# A minibinder for a phage tail assembly protein

The target is a phage tail assembly protein, with the sequence: MNKYLPINIVLQVAKEFDGKELTQLTMRPPTTNDVILSQHHATRVLADGSSHMNEAEAEMHLFAALTGTTREFIGQLEYYDYTQLGKGYDCFLLPLPQYAARCALLFPDSAMESHSPSSEASASESSATGLTTAES

The starting binder is: MSFREFLAEEIRYYIAEIRRDIATYRARKAAGESESEEGRRVDELFRARSRYLFRRLRLAIELYRAA

Predicted structure:
Amino acid sequence: MNKYLPINIVLQVAKEFDGKELTQLTMRPPTTNDVILSQHHATRVLADGSSHMNEAEAEMHLFAALTGTTREFIGQLEYYDYTQLGKGYDCFLLPLPQYAARCALLFPDSAMESHSPSSEASASESSATGLTTAES
Amino acid sequence: MSFREFLAEEIRYYIAEIRRDIATYRARKAAGESESEEGRRVDELFRARSRYLFRRLRLAIELYRAA
């Protein structure tokens, strides 16, 4: 495995999002902008003109962005499931060799599916669904 | 599993992750991998990860004590 791939995280307790029951979340690799924007969302200007960043709020905004959900939805997760998102994010902070080993350990079904050539090709095409047809 | 037991496992998990990061960092440094521009970038990632893991560990400990 020579790149970061989305991690599928199975929820112990399914939750409703946009009228659909979600039994898993897919966390994409973070970009620098994902991190910076989440910190901005969690920063408040205090009465004395200084600013304060709430680290827990920043994390929830980040996970929402990475999973294609909302901060409100992330806040509704059972805490066990929330910590699994944290472990998924932790994997993306490792260099590629350690990422591959850790991801296979913590999320074996996700790593197995990502490694499949057929599954990898399908997943890539699904992710770019707006283009549906072009590549033949 | 109770919530306190779950948090105790979380604490052990984050301690183990921090220890693995320290070991990896030391092995990289011993192999001279920190001297290149790419190596310094990787070291910065480990520092950011360490701060994140420590925050997660601190939270787990605080919740465990409150439970």

Every structure and binding outcome here is a computed prediction, with no measurement behind it.

## The helix faces near target D90 and L93

Is there any binding penalty from the binder swaps Y14G/L45K? Yes, a large one is predicted. In the starting design, binder Y14 only grazes target T83, K87 and D90, and binder L45 grazes target L93, yet the variant cannot be placed reliably on the target. Such light contacts hardly explain the loss. Glycine may destabilize the first helix, and lysine may be a poor neighbor for leucine.

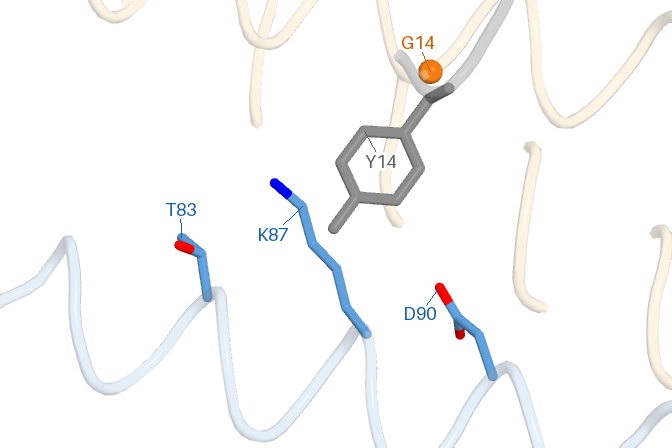
Y14G near target T83, K87 and D90, laid onto the earlier pose, with the old side chain gray, the new residue orange and target residues blue. Throughout, dashed lines are the polar contacts of just the one model drawn; the text goes by what most predictions agree on, which may be fewer bonds.

Does Y13S/F46M/R49Q disrupt the binder's association with the target? Yes, modelled association is badly disrupted. Binder Y13 normally rests against target K87 and L106, and binder F46 against target P95. Binder R49 hydrogen-bonds to the backbone of target D90 while lying along L93 and L94. The variant has no dependable pose, perhaps because two aromatic rings and the arginine's reach are given up together.

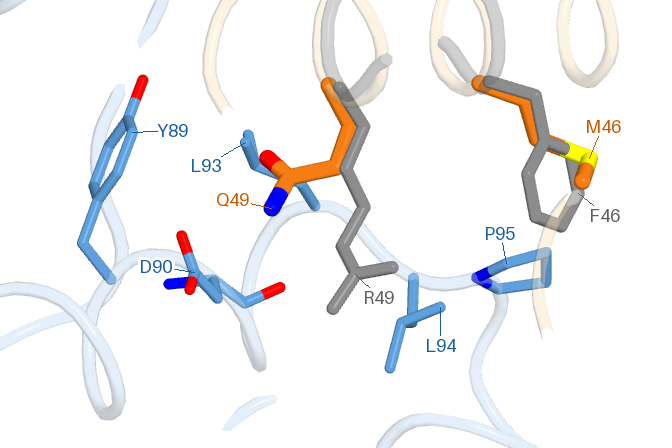
R49Q and F46M laid onto the earlier pose, with target Y89, D90, L93, L94 and P95.

I am working through a panel of designs and would appreciate your view: does R49A/L53Y/R55P make the binder stick better? No, predicted binding is much worse, and the placement becomes uncertain. Alanine cannot reach as far as binder R49 does, and tyrosine adds bulk where binder L53 brushes target D90. Proline removes the charge that pairs binder R55 with target E55 and E59, and probably distorts the second helix too.

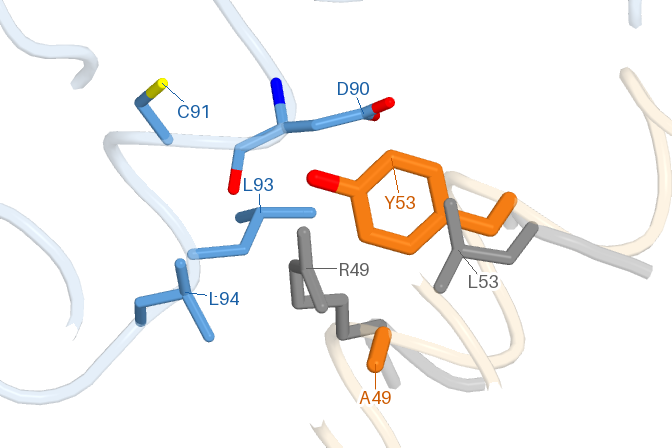
R49A and L53Y laid onto the earlier pose, with target D90, C91, L93 and L94.

## Target Y79 and the charged contacts

Should I expect L7M/L59Y to boost binding? No, expect essentially no change. Both binder leucines lie at the fringe of target Y79. Afterward, M7 has no lasting contact and Y59 still only skims that ring, which suggests these positions contribute little. Binder E17 also stops packing against target R102. The starting design remains the current lead.

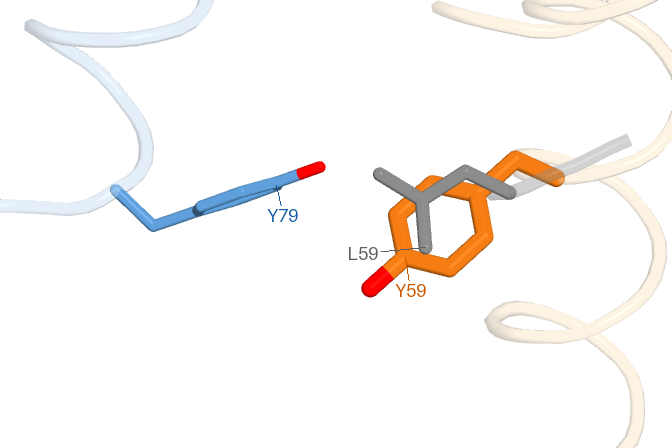
L59Y beside target Y79.

In what direction, if any, would F3R/E44F/R55A move binding? Downward, according to the prediction. The variant gives up the ring of binder F3, which lies against target Y79, and the salt bridges from binder R55 to target E55 and E59. Binder E44 has no regular partner to lose. Either loss could matter, but no trustworthy pose emerges to tell them apart.

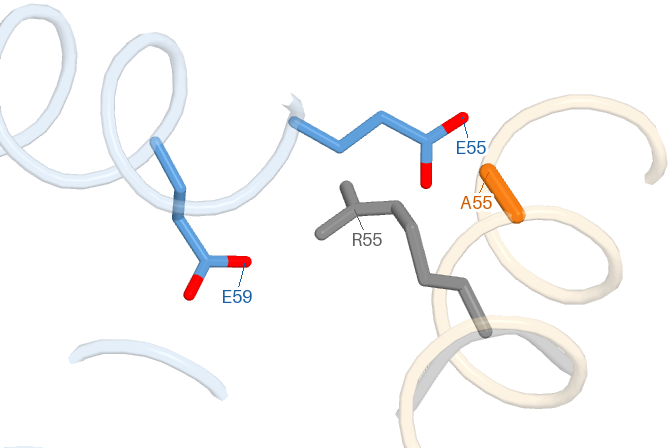
R55A with target E55 and E59.

Does Y14F/R49S/L59N carry any binding penalty? Yes, a heavy computed penalty, with no settled way of docking. Binder Y14 and L59 make only glancing contacts in the current lead, so suspicion falls mainly on R49S. Serine is probably too short to reach the backbone of target D90 or to cover L93 and L94, though the other swaps may contribute.

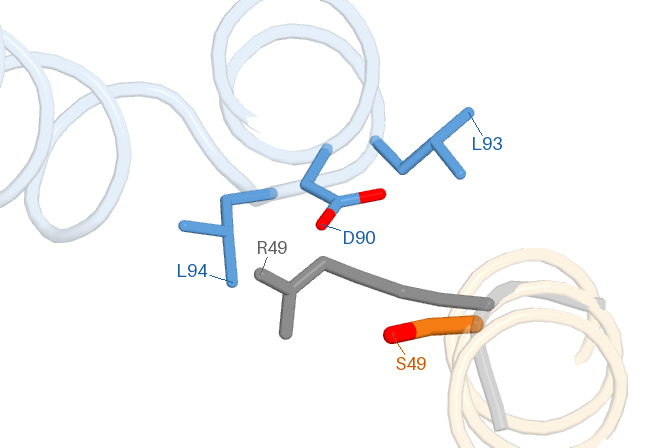
R49S laid onto the earlier pose, with target D90, L93 and L94.

Does E10D/L53F/R55G disrupt association with the target? Yes, severe disruption is predicted, and the pose is unresolved. Binder E10 leans on target T83 and forms a salt bridge with K87; aspartate keeps that charge on a shorter arm. Phenylalanine may crowd target D90, while glycine gives up the salt bridges of binder R55 and may loosen the helix.

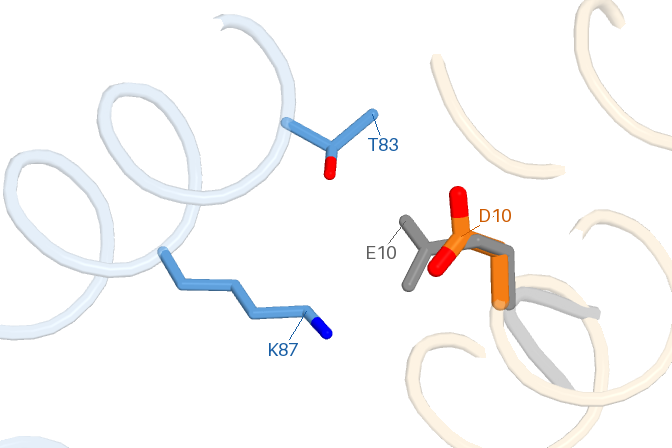
E10D laid onto the earlier pose, with target T83 and K87.

I would value your view on E17Q/D21R: does it make the binder stick better? No, it makes modelled binding far worse. Binder E17 forms a salt bridge with target R102, and binder D21 just reaches target L94. The variant has no reliable placement. Removing two acids and adding an arginine plausibly repels target R102, which already has the positive binder R20 close by.

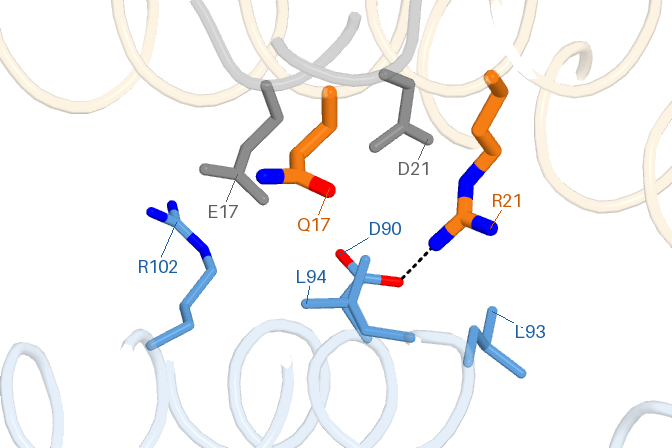
E17Q and D21R with target D90, L93, L94 and R102.

## The second helix and its surroundings

Should I expect a boost in binding from F3W/Y13W/R49H? No, expect a steep decline. Tryptophans enlarge the binder rings that meet target Y79, K87 and L106, and may not fit there. Histidine is shorter than arginine and mostly uncharged, so it seems a poor substitute beside target D90, L93 and L94. With the variant's position unclear, neither explanation can be singled out.

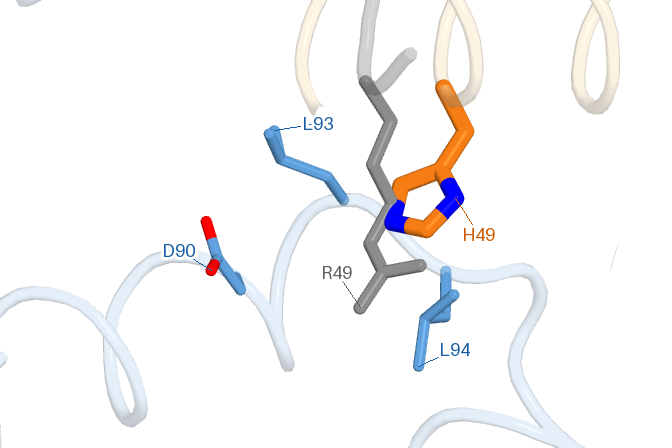
R49H with target D90, L93 and L94.

Which way, if at all, would F46Y/R55W move binding? Sharply upward in the prediction, and this variant becomes the current lead. Binder Y46 keeps the old contact with target P95 and adds L94. Binder W55 trades the arginine's salt bridges for a hydrogen bond to target E55 and packing across E55, A56 and E59. Elsewhere, binder L53 settles against target D90, while binder E17 loses its packing with target R102.

Broader coverage by the rings seems to outweigh the lost charge pairs, although neither swap is tested alone. An acidic patch can evidently accept a neutral partner in this model, since glutamate also has a carbon stem for a ring to rest on.

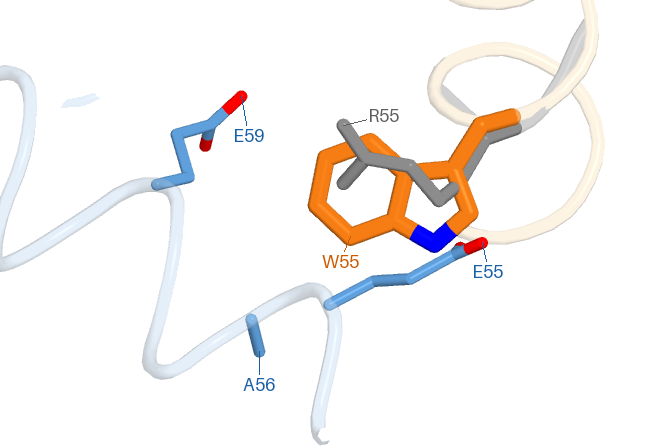
R55W with target E55, A56 and E59.

Any binding penalty from R49V/W55I? Yes, a large predicted penalty against the new lead, with no convincing pose. Binder R49 in that lead forms a salt bridge with target D90 as well as its backbone hydrogen bond, and valine's side chain can supply neither. Isoleucine lacks the flat face and hydrogen-bond donor that binder W55 offers target E55. Both replacements also branch close to the backbone, which may suit the helix less well.

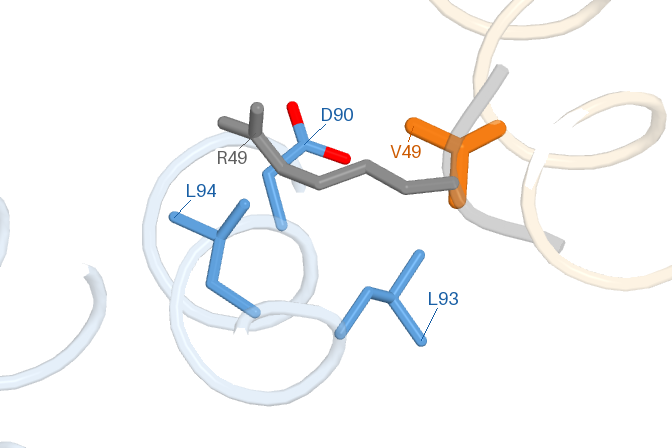
R49V with target D90, L93 and L94.

Is association disrupted by R51A/L53F? Yes, strongly, in the computed result. Binder R51 only brushes target S136, whereas binder L53 now fits against target D90. The variant cannot be docked with confidence. A rigid ring may be too bulky at position 53, in keeping with the earlier losses involving L53Y and L53F, but each of those also carries other swaps.

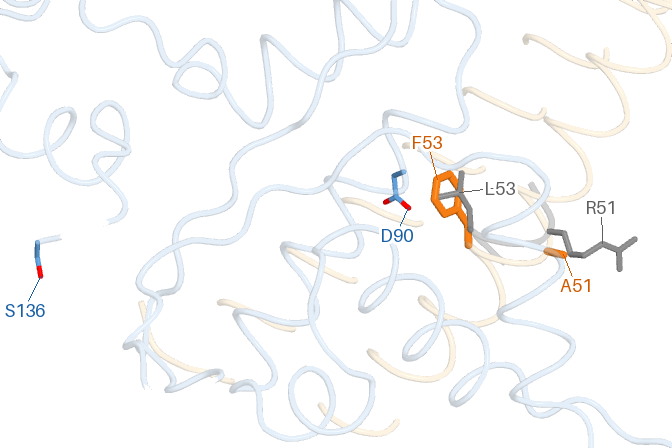
L53F and R51A with target D90 and S136.

My panel also includes R20L/R49L: in your view, does it make the binder stick better? No, binding is predicted to be much worse, and no clear pose forms. Replacing binder R20 removes a positive charge near target R102, which might be helpful by itself. Any benefit is apparently overwhelmed, perhaps because leucine at binder position 49 offers nonpolar surface but none of the arginine's polar links to target D90.

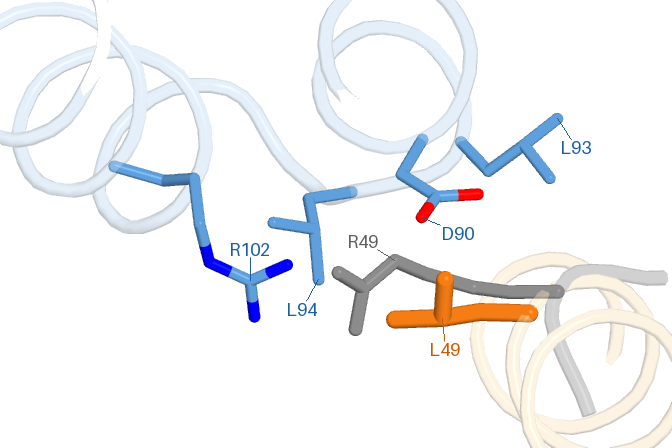
R49L with target D90, L93, L94 and R102.

Is R49M/L63V likely to boost binding? No, expect a large decline, again without a reliable pose. Methionine resembles arginine's long stem but lacks the charged tip that holds target D90, so length alone may not be enough. Valine also shortens binder L63, which rests on target Y79, and could share responsibility.

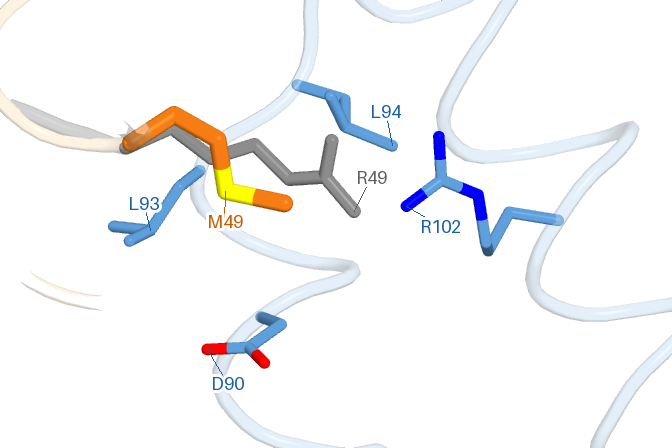
R49M with target D90, L93, L94 and R102.

## The center and edges of the interface

In what direction, if any, would R49E/Y52F shift binding? Downward in the model, and the binder moves on the target. Binder E49 still lies against target L93 but puts a negative charge near D90. Binder F52 loses the tyrosine's hydrogen bond to target E59; it keeps packing against E59 and Y89 but exchanges D90 and L93 for A58 and L62.

In the shifted pose, binder L7 meets target Y79, binder L45 meets target V35, and binder Y13 hydrogen-bonds to target D90. These gains do not appear to make up for the changes at the swapped sites, or for binder Y46 leaving target L94 and P95 and binder L53 leaving target D90.

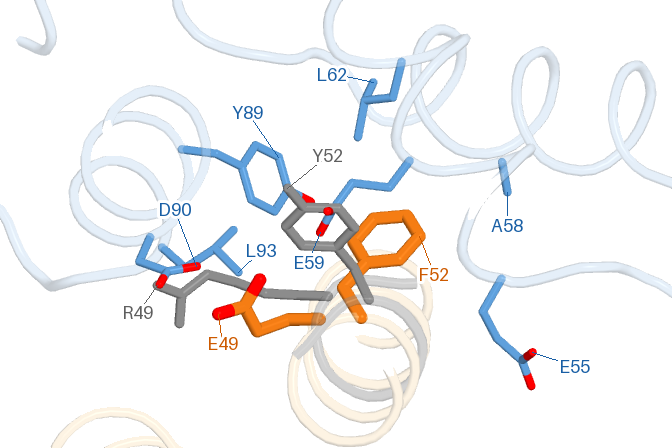
Y52F and R49E, with the old binder laid onto the new pose, beside target E55, A58, E59, L62, Y89, D90 and L93.

Is there a binding penalty from A48I/W55Y? None; the prediction is a bonus, and both swaps join the current lead. Binder A48 scarcely reaches target L93, whereas I48 packs against it, and binder L45 gains contact with target L94 and P95. Binder Y55 rests on target E55 but loses the tryptophan's hydrogen bond and its packing with A56 and E59. Fuller coverage of the nonpolar patch is therefore the likelier source of the gain, though the swaps are not separated.

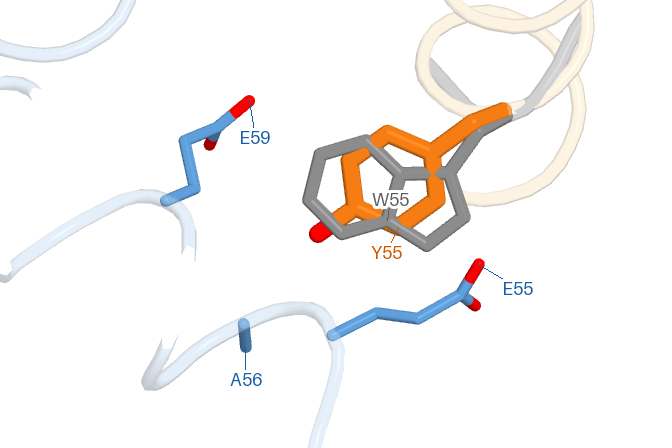
W55Y with target E55, A56 and E59.

Does S34T/E44A/L59M disrupt the binder's association with the target? No, predicted association is promoted, and this variant becomes the current lead. Binder positions 34, in the loop, and 44, in the second helix, have no persistent target contact before or after. Binder M59 loses even the leucine's faint touch on target Y79. The contacts do not explain the improvement; an effect on the binder's own fold, such as alanine favoring the helix, is one possibility.

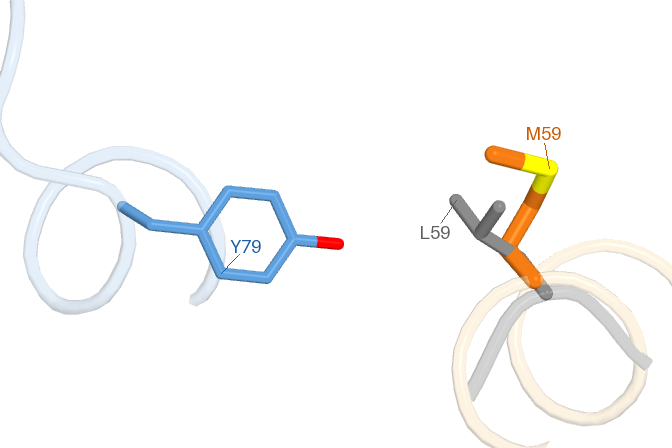
L59M near target Y79.

I would appreciate your opinion of E10R/Y14F: does it make the binder stick better? No, computed binding is far worse, and the binder adopts a different pose. Binder E10 rests on target T83 and pairs with K87, while R10 instead forms a salt bridge with target D90. Binder F14 loses the tyrosine's light contacts with those same residues. Reversing the charge beside target K87 may drive the rearrangement, so a new salt bridge need not signal a better interface.

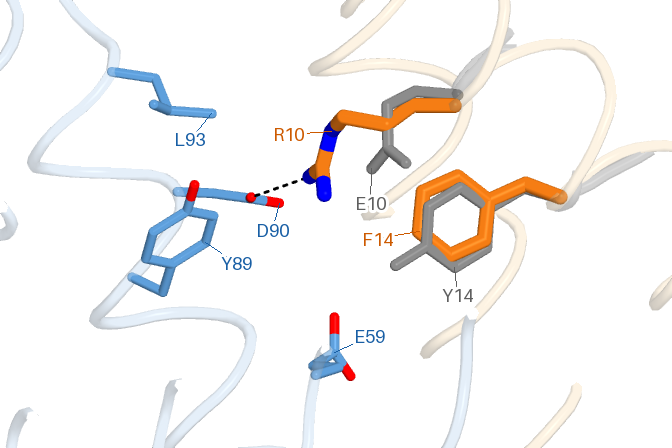
E10R and Y14F, with the old binder laid onto the new pose, beside target E59, Y89, D90 and L93.

## The whole interface

The best design overall carries S34T/E44A/F46Y/A48I/R55Y/L59M. It is predicted to bind far better than the start, and its interface is modelled with confidence.

Its sequence is: MSFREFLAEEIRYYIAEIRRDIATYRARKAAGETESEEGRRVDALYRIRSRYLFYRLRMAIELYRAA

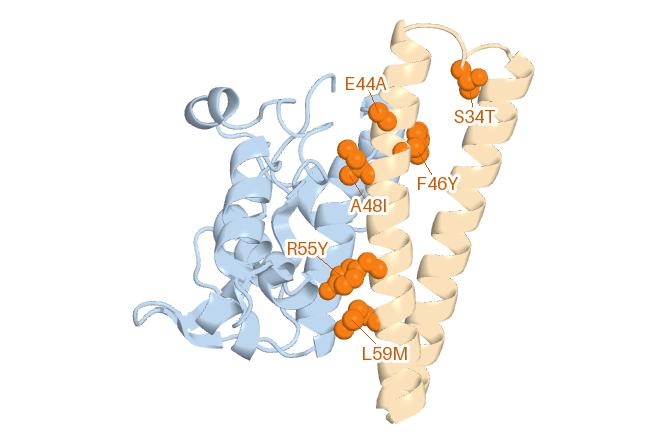
The whole final complex, with the target pale blue, the binder pale orange and side chains that differ from the start as orange spheres.

The predictions favor arginine at binder position 49, where one side chain supplies a salt bridge and a backbone hydrogen bond to target D90 while covering L93 and L94. Every variant replacing it fares worse, although each carries another swap as well. Around it, they favor nonpolar and aromatic side chains, with binder L45, Y46 and I48 covering the patch formed by target L93, L94 and P95. Binder Y52 hydrogen-bonds to target E59 and spreads over G86, Y89, D90 and L93, with binder L53 also against target D90.

Beside target E55 and E59, the better-ranked designs place tyrosine or tryptophan at binder position 55, while binder R58 and R56 supply the salt bridges. They retain binder F3, F6 and L63 around target Y79, which also takes a hydrogen bond from binder R56. On the first helix they keep binder E10 and E17 opposite target K87 and R102, with the ring of binder Y13 against target K87.

As far as combined swaps can show, the predictions disfavor making that acidic face more positive, putting aromatic bulk at binder position 53, introducing glycine or proline into the helices and, most consistently, giving up binder R49.